Acidic side chains sit beside hydrophobic ones on this largely helical face of Immunity protein 7. A binder has to cover the nonpolar surface while leaving the charged groups either a polar partner or access to water. The binder here is a nanobody (VHH), which meets the site with its three variable loops, CDR1 to CDR3, and part of its framework. All structures and binding outcomes are model predictions, so experiments might show something different.

Target sequence: MYQYHGWAVVLENTNDETNKEKEINILESIKVYIEGLQPNVDVIEMKAINGQYHLWMTGLWNREPSSNYNPVEIMRNIGDLAPGSYGMLYVFNDEHPKHFNEFKVYVLARGSIQEKDDPFLSPLIPVVADDSEF

Starting nanobody: QLQLVESGGGLVQPGGSLRLSCEASGFTGSIGTAYWYRQAPGKQRELVAFITSDDRTKYADSVKGRFTISRDNAKNTVYLQMNSLRPEDTAIYYCVTIAYVRDDETTYWGKGTPVTVSS

Modelled complex:
């Protein structure tokens, strides 16, 4: 089982300076990218919410997706297309040789992804689920 | 009306090279982010590469080290240099560009150019 949940705020840069032409290009770049993933992913959407652009993604796969549809790589591409973006991605992979009973957290900020331990819902057993037959 | 015209496709032997071109015509602005997608018969469409408006590039893992995306802003043209071609690169290749249009659709798709890699 491979499960993921993620969100991002889509931004051109990390400062308050606005270039309308660059902003439009960045937003359209993300729209083209996420449309190109359909229908091969479960959920990925971006919407304007009070003038700010929010993106979210979630999925449940039998096993880890190939690199084109891997949610970590999708978050990297969002950061490459829109370098000011920030967000988080929670991943659970029960086939992981080491982290099979925990979420891994990927933090997008300043154009890069950092992997972090999850202090909230991990370990999955017993924090989220009972220790019974898987 | 902005039109995207892909060219440079065709039949090539494994290990060969092709250079695809995508020329934007019918407008006087500049193009922003550009993409190459491909779709083989019975397969899902996949992203091959993109180049941002400030010339940052990214490639699918399947083509890294073999393909190079570039552009010539003076000609409003985007290129895909494909080297060390393999049978699995056989597909229709689509150019996608973003162009600024005042208050309407800013994303344009070409009609595609077929590439066949076969011995």
């Amino acid at each position: 089982m491979y499960q993921y949940h993620g969100w991002a705020v889509v931004l051109e840069n990390t400062n308050d300076e606005t270039n309308k032409e660059k902003e439009i290009n960045i937003l359209e770049s993300i729209k083209v990218y996420i449309e190109g993933l359909q229908p091969n992913v479960d959920v990925i959407e971006m919407k304007a919410i009070n003038g700010q652009y929010h993106l979210w993604m979630t999925g449940l796969w039998n096993r880890e997706p190939s690199s084109n549809y891997n949610p970590v790589e999708i978050m990297r591409n969002i950061g490459d297309l829109a370098p000011g973006s920030y967000g988080m991605l929670y991943v659970f992979n029960d086939e992981h040789p080491k982290h099979f009973n925990e979420f891994k957290v990927y933090v997008l900020a300043r154009g890069s992804i950092q992997e972090k331990d999850d202090p909230f819902l991990s370990p999955l057993i017993p924090v989220v689920a009972d220790d019974s037959e898987f | 009306q902005l039109q995207l015209v892909e060219s440079g496709g065709g039949l090539v032997q494994p290990g060969g090279s092709l250079r695809l071109s995508c020329e934007a015509s019918g407008f006087t602005g500049s193009i922003g982010t550009a993409y190459w997608y491909r779709q083989a018969p019975g397969k899902q469409r996949e992203l091959v590469a993109f180049i941002t408006s400030d010339d940052r590039t990214k490639y699918a893992d399947s083509v890294k080290g073999r393909f190079t995306i570039s552009r010539d802003n003076a000609k409003n043209t985007v290129y895909l240099q494909m080297n060390s071609l393999r049978p699995e690169d056989t597909a229709i290749y689509y150019c996608v560009t973003i162009a600024y249009v005042r208050d309407d659709e800013t994303t344009y798709w070409g009609k595609g150019t077929p590439v066949t890699v076969s011995s």

Numbering is sequential along each chain and follows no antibody scheme. Mutations are always in the nanobody, and each round modifies and is compared with the current lead, initially the starting design.

## Round 1: positions 58, 96, 107

What do Lys58Leu, Val96Ile and Thr107Asn do together?

Predicted binding is reduced, and the starting design stays. Binder Lys58 forms salt bridges with target Glu73 and Asp80 and a hydrogen bond with target Asn77, none of which leucine's side chain can make. Binder Thr107 hydrogen-bonds to target Glu28, while binder Val96 only grazes target Val32. Lost polar contacts are a plausible cause, but the variant cannot be placed reliably.

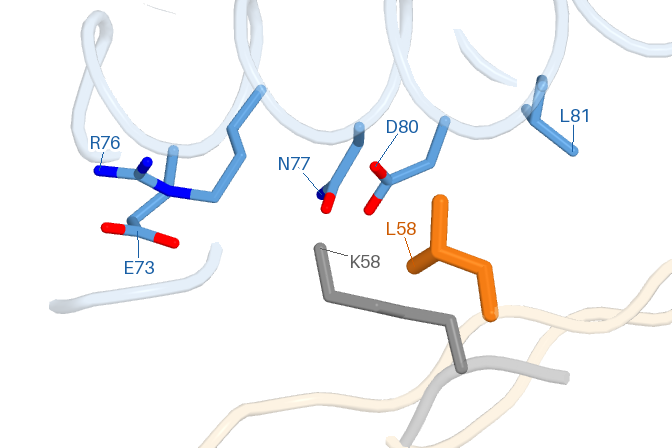
Lys58Leu is shown with the old side chain gray, the new one orange, and target residues including Glu73, Asn77 and Asp80 blue. Dashes in these pictures mark polar contacts in a single prediction; the text goes by what most predictions agree on, which may be fewer bonds.

## Round 2: positions 50, 56

How does CDR2 respond to Phe50Ala and Arg56Leu?

The pair is predicted to be harmful and is dropped. Binder Phe50 rests against target Asn77, Asp80 and Leu81, and binder Arg56 hydrogen-bonds to the target's Asp80 backbone and touches its Pro83. The new contacts are uncertain, but removing both a ring and a hydrogen-bond donor probably loosens this patch.

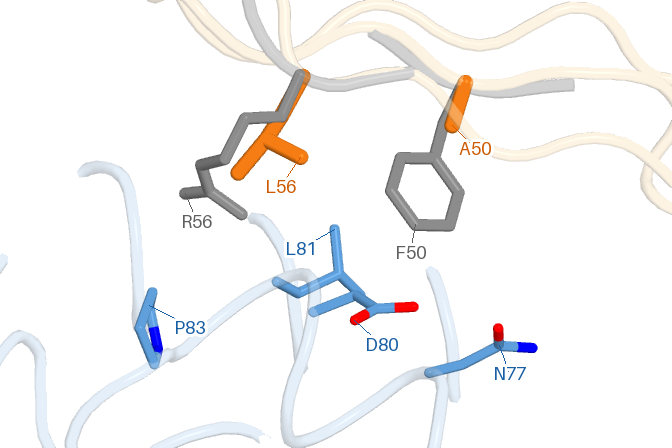
Phe50Ala and Arg56Leu are overlaid on the earlier pose near target Asn77, Asp80, Leu81 and Pro83.

## Round 3: positions 32, 106

What follows from Gly32Gln and Thr106Arg?

The model rates this variant less likely to bind, so it is set aside. Binder Gly32 only brushes target Asn25, and binder Thr106 has no consistent partner. With no dependable structure for the variant, the contacts do not explain the loss.

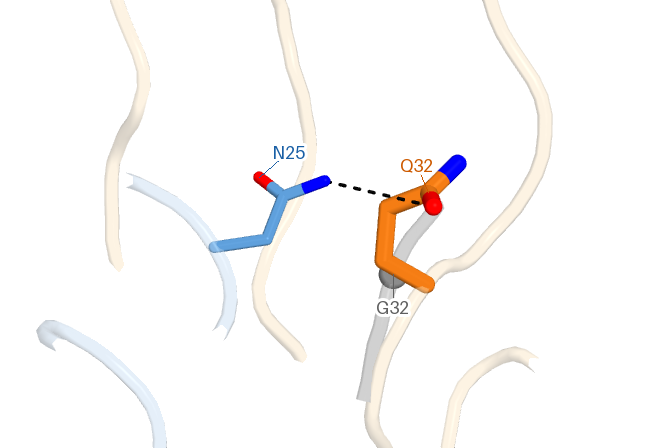
Gly32Gln is shown beside target Asn25.

## Round 4: positions 30, 105

What happens with Ser30Lys and Glu105Tyr?

Predicted binding is greatly improved, and both mutations enter the current lead. Neither original residue holds a steady contact. Binder Tyr105 now lies against target Glu21, Ile24, Asn25 and Glu28, while binder Lys30 just reaches target Glu21. The ring's coverage of the helix probably helps, as may a more positive charge near the target's glutamates, though the mutations' shares cannot be separated.

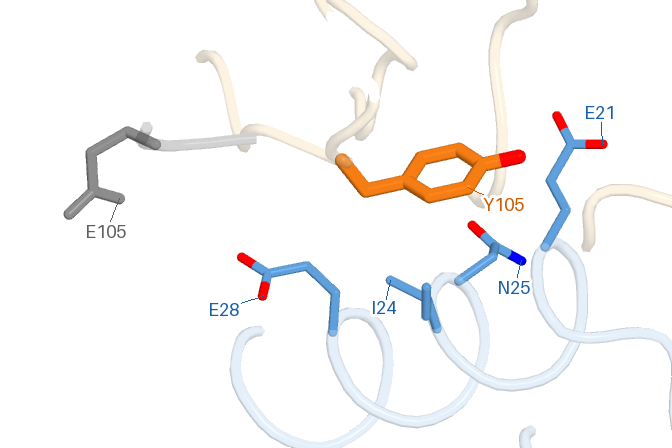
Glu105Tyr is shown near target Glu21, Ile24, Asn25 and Glu28, with the old binder overlaid on the new pose.

## Round 5: positions 35, 52, 105

How do Tyr35Asn, Thr52Phe and Tyr105His fare?

The variant is predicted to bind much worse and is discarded. Binder Tyr35 hydrogen-bonds to the target's Ser29 backbone and leans on its Val32, while binder Thr52 skims target Asp80 and Leu81. No reliable arrangement emerges. Shrinking both tyrosines may uncover the helix, and phenylalanine may crowd its neighbors.

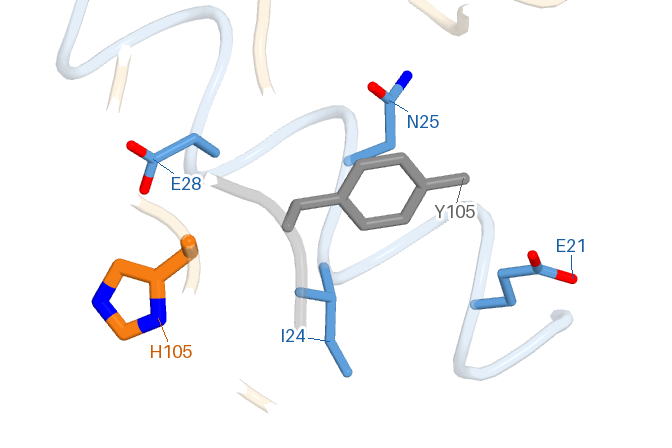
Tyr105His is overlaid on the earlier pose beside target Glu21, Ile24, Asn25 and Glu28.

## Round 6: positions 53, 102

What is the effect of Ser53Ile with Arg102Asp?

Together they are predicted to be helpful, and both are kept. Binder position 53 trades a hydrogen bond to target Asn25 for packing against it, while position 102 has no stable contact before or after. Binder Tyr105 gains a hydrogen bond to target Glu21, and binder Thr33 loses its backbone bond to target Asn25. Closer packing may outweigh the lost bonds, but neither mutation is tested alone.

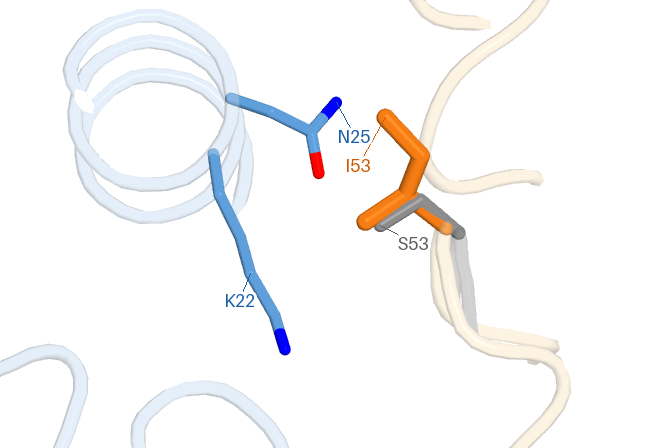
Ser53Ile is shown with target Lys22 and Asn25.

## Round 7: positions 33, 53

Where do Thr33Gln and Ile53Tyr take the design?

Predicted binding falls sharply, and the current lead stands. Binder Thr33 hydrogen-bonds to target Asn25 and Ser29, with binder Ile53 resting on the same asparagine. Both replacements are larger and may not fit so near the helix, although the variant's placement is uncertain.

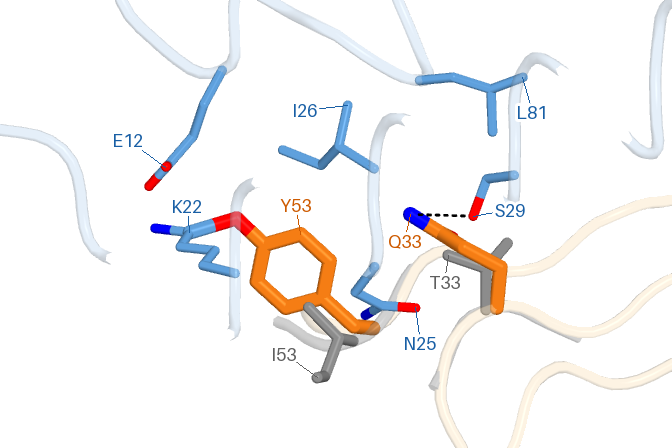
Thr33Gln and Ile53Tyr appear with target residues including Lys22, Asn25, Ile26 and Ser29.

## Round 8: positions 33, 105

What about Thr33Gly with Tyr105Phe?

By the model, this variant is far less likely to bind, and neither mutation is retained. Glycine removes the side chain that meets target Ser29, and phenylalanine lacks the hydroxyl available to bond with target Glu21. Either loss could matter, and there is no trustworthy complex to distinguish them.

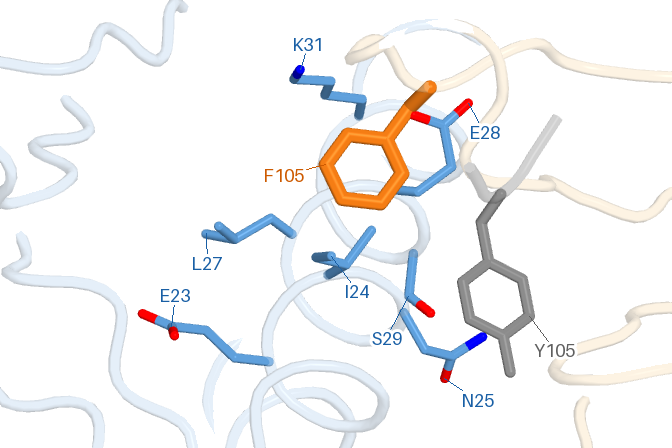
Tyr105Phe is overlaid on the earlier pose near target Ile24, Asn25 and Glu28.

## Round 9: positions 35, 52

How do Tyr35Trp and Thr52Asp affect the interface?

They are predicted to be very harmful and are dropped. Tryptophan is aromatic but bulkier, and lacks tyrosine's hydroxyl for the target's Ser29 backbone. Aspartate puts a negative charge where binder Thr52 grazes target Asp80. Poor fit and repulsion are both possible, though the new geometry is unresolved.

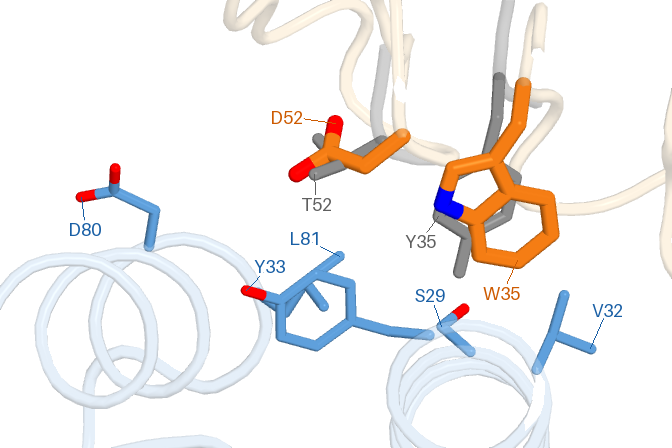
Tyr35Trp and Thr52Asp are shown with target Ser29, Val32, Tyr33, Asp80 and Leu81.

## Round 10: positions 50, 105

What comes of pairing Phe50Ala with Tyr105Gln?

Predicted binding is greatly reduced, leaving the current lead in place. The binder loses one ring from target Asn77, Asp80 and Leu81, and another from target Glu21, Ile24 and Asn25. The model cannot settle on a complex, perhaps because two separate patches lose their cover at once.

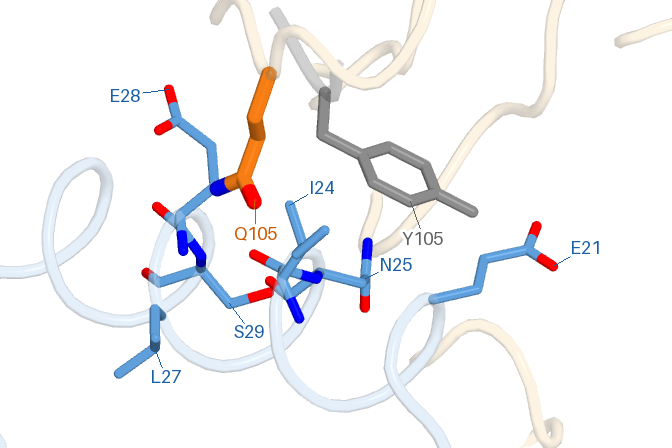
Tyr105Gln is overlaid on the earlier pose near target Glu21, Ile24, Asn25 and Glu28.

## Round 11: positions 98, 105

How does CDR3 take Ile98Ser and Tyr105Leu?

The design is predicted to bind far worse and is not kept. Binder Ile98 covers target Glu28, Ser29 and Val32, whereas serine hardly reaches the glutamate. Binder Leu105 meets target Ile24 and Glu28 but gives up target Glu21 and Asn25. Binder Thr33 and Phe50 also lose contacts, and new framework hydrogen bonds apparently cannot offset the thinner packing.

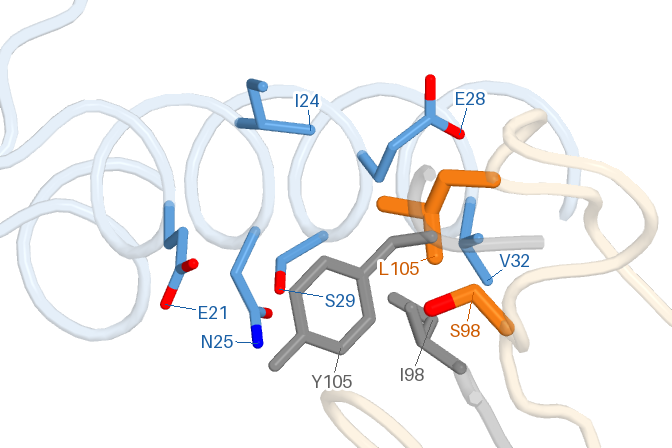
Tyr105Leu and Ile98Ser appear with target Glu21, Ile24, Asn25, Glu28, Ser29 and Val32.

## Round 12: positions 33, 53

What do two leucines, Thr33Leu and Ile53Leu, bring?

They bring a large drop in predicted binding, and both are discarded. Leucine cannot reproduce binder Thr33's hydrogen bonds to target Asn25 and Ser29, and it branches differently from binder Ile53, which touches that asparagine. The new contacts are unknown, but this failure and the earlier ones with glutamine and glycine suggest that position 33 needs a small polar side chain.

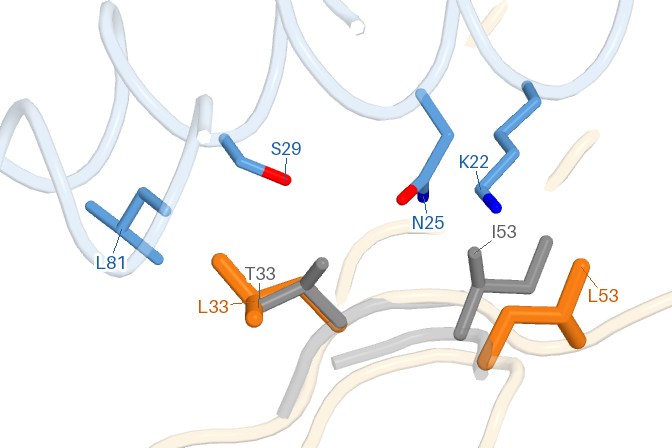
Thr33Leu and Ile53Leu are overlaid on the earlier pose near target Lys22, Asn25, Ser29 and Leu81.

## Round 13: positions 33, 56, 58

How do Thr33Gln, Arg56Tyr and Lys58Tyr work together?

The model finds binding much less likely, so the current lead remains. The mutations disturb the binder's hydrogen-bond partner for target Asn25 and Ser29 and remove both positive side chains that engage target Asp80. Without a reliable structure, the loss cannot be assigned to any one change.

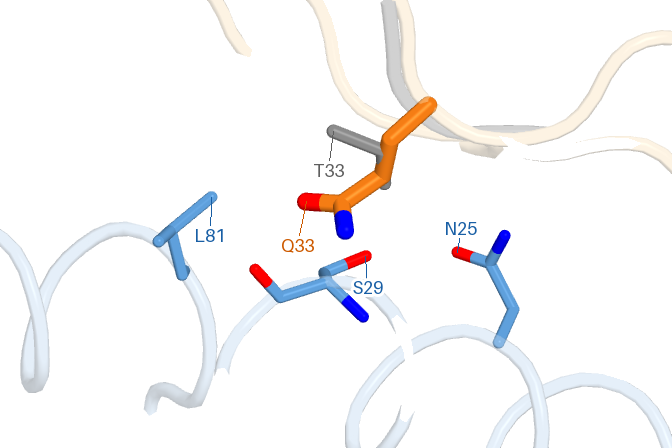
Thr33Gln is overlaid on the earlier pose beside target Asn25, Ser29 and Leu81.

## Round 14: positions 35, 98

What results from Tyr35Lys and Ile98Thr?

The combination is predicted to be strongly harmful and is left behind. Binder Tyr35 and Ile98 both contact target Ser29 and Val32. A charged chain and a smaller polar one probably make poor neighbors for valine, though their positions cannot be modelled with confidence.

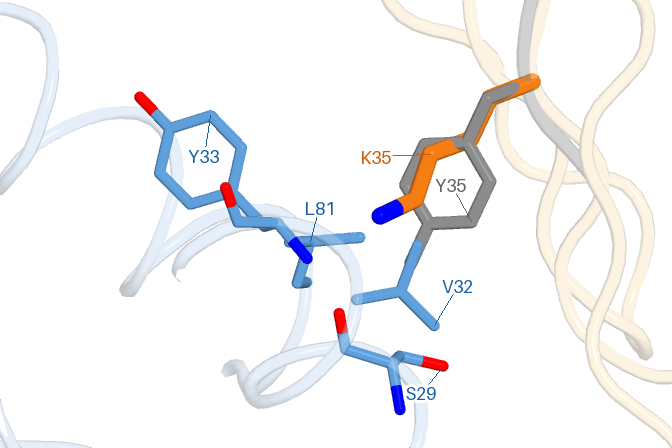
Tyr35Lys is overlaid on the earlier pose near target Ser29, Val32, Tyr33 and Leu81.

## Round 15: positions 54, 58, 98

What changes with Asp54Tyr, Lys58Tyr and Ile98Leu?

Predicted binding is improved, and all three join the current lead. Binder Asp54 only skims target Lys22, whereas tyrosine hydrogen-bonds to target Glu12 and lies against target Glu12, Ile26 and Pro83. Binder Tyr58 gives up lysine's salt bridges, bonding instead to target Asn68 and resting on target Asn77. Binder Leu98 keeps target Glu28 and Ser29 while shifting from the target's Val32 to its Asn25. The added aromatic contacts may more than repay the lost charge pairing, but the gain belongs to the set.

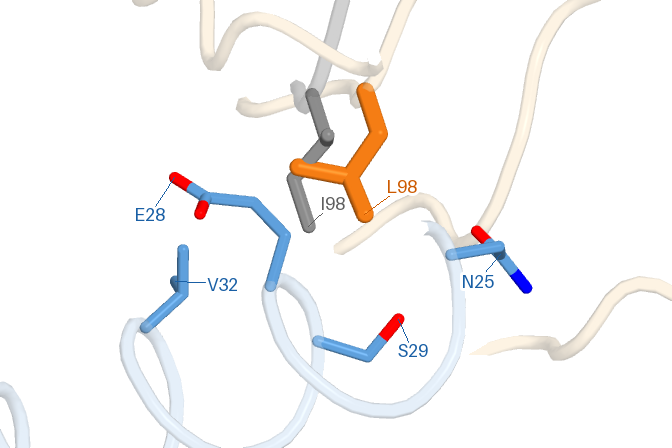
Ile98Leu is shown with target Asn25, Glu28, Ser29 and Val32.

## Round 16: positions 30, 58, 100

What if the reversions Lys30Ser and Tyr58Lys accompany Tyr100Leu?

The variant is predicted to bind worse and is dropped. Serine loses the salt bridge that binder Lys30 now makes with target Glu21. Binder Lys58 pairs with target Asp80 but forfeits target Asn68 and Asn77, while binder Leu100 still touches target Glu21. Binder Tyr105 also loses its hydrogen bond to that glutamate, so fewer polar contacts there may contribute.

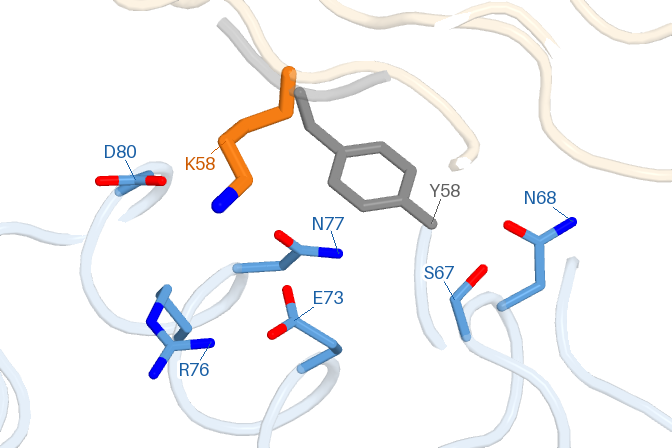
Tyr58Lys appears with target residues including Asn68, Glu73, Asn77 and Asp80.

## Round 17: positions 35, 96

How does the design respond to Tyr35Gly and Val96Gln?

Predicted binding is much reduced, and the current lead is retained. Glycine removes the ring beside target Val32 and the hydroxyl bonded to the target's Ser29 backbone. Glutamine adds polarity where binder Val96 lightly meets the same valine. This probably exposes the hydrophobic patch, although no dependable complex is obtained.

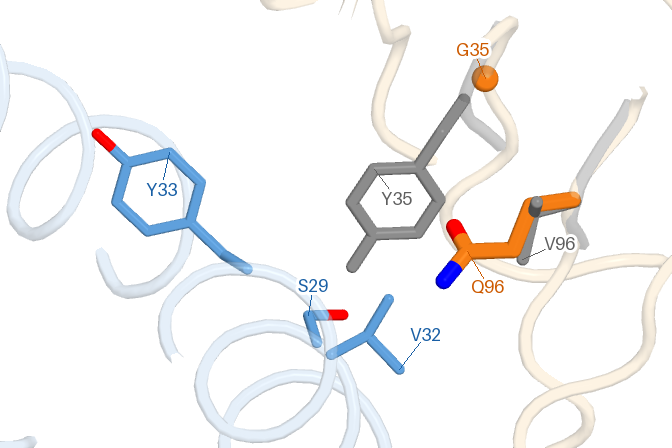
Tyr35Gly and Val96Gln are overlaid on the earlier pose near target Ser29, Val32 and Tyr33.

## What the predictions favor

The best design comes from round 15 and is predicted to bind far better than the start, with a confidently modelled interface. It carries Ser30Lys, Ser53Ile, Asp54Tyr, Lys58Tyr, Ile98Leu, Arg102Asp and Glu105Tyr.

Final nanobody: QLQLVESGGGLVQPGGSLRLSCEASGFTGKIGTAYWYRQAPGKQRELVAFITIYDRTYYADSVKGRFTISRDNAKNTVYLQMNSLRPEDTAIYYCVTLAYVDDDYTTYWGKGTPVTVSS

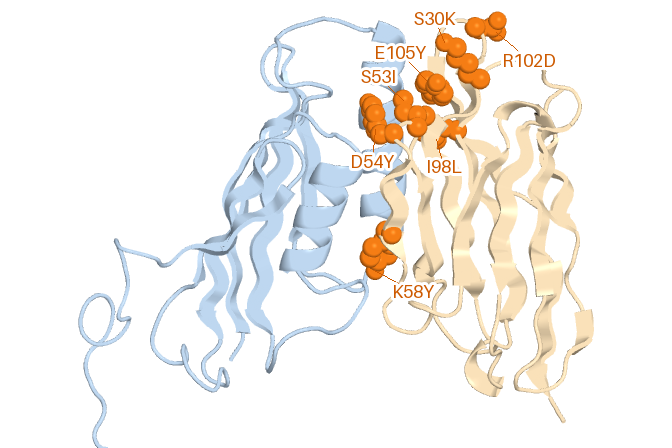
The whole final complex shows the target in pale blue, the binder in pale orange, and side chains that differ from the start as orange spheres.

Because every round combines mutations, preferences at single positions are inferences. The predictions favor tyrosines that both cover surface and make a hydrogen bond: binder Tyr35 at target Ser29 and Val32, binder Tyr105 at target Glu21 and Ile24, binder Tyr54 at target Glu12 and Ile26, and binder Tyr58 at target Asn68 and Asn77.

Around these, they favor a binder with small, polar Thr33, aromatic Phe50, and aliphatic side chains at 53 and 98. Binder Lys30 and Arg56 supply positive charges for target Glu21 and Asp80, and binder Thr107 offers a hydrogen bond to target Glu28. The salt bridges at binder position 58 appear replaceable when other contacts are gained.

The changes to avoid in the binder, by the model, are replacing Thr33, Tyr35 or Tyr105 (even with another ring at the tyrosines), cutting Phe50 down to alanine, and making position 98 polar.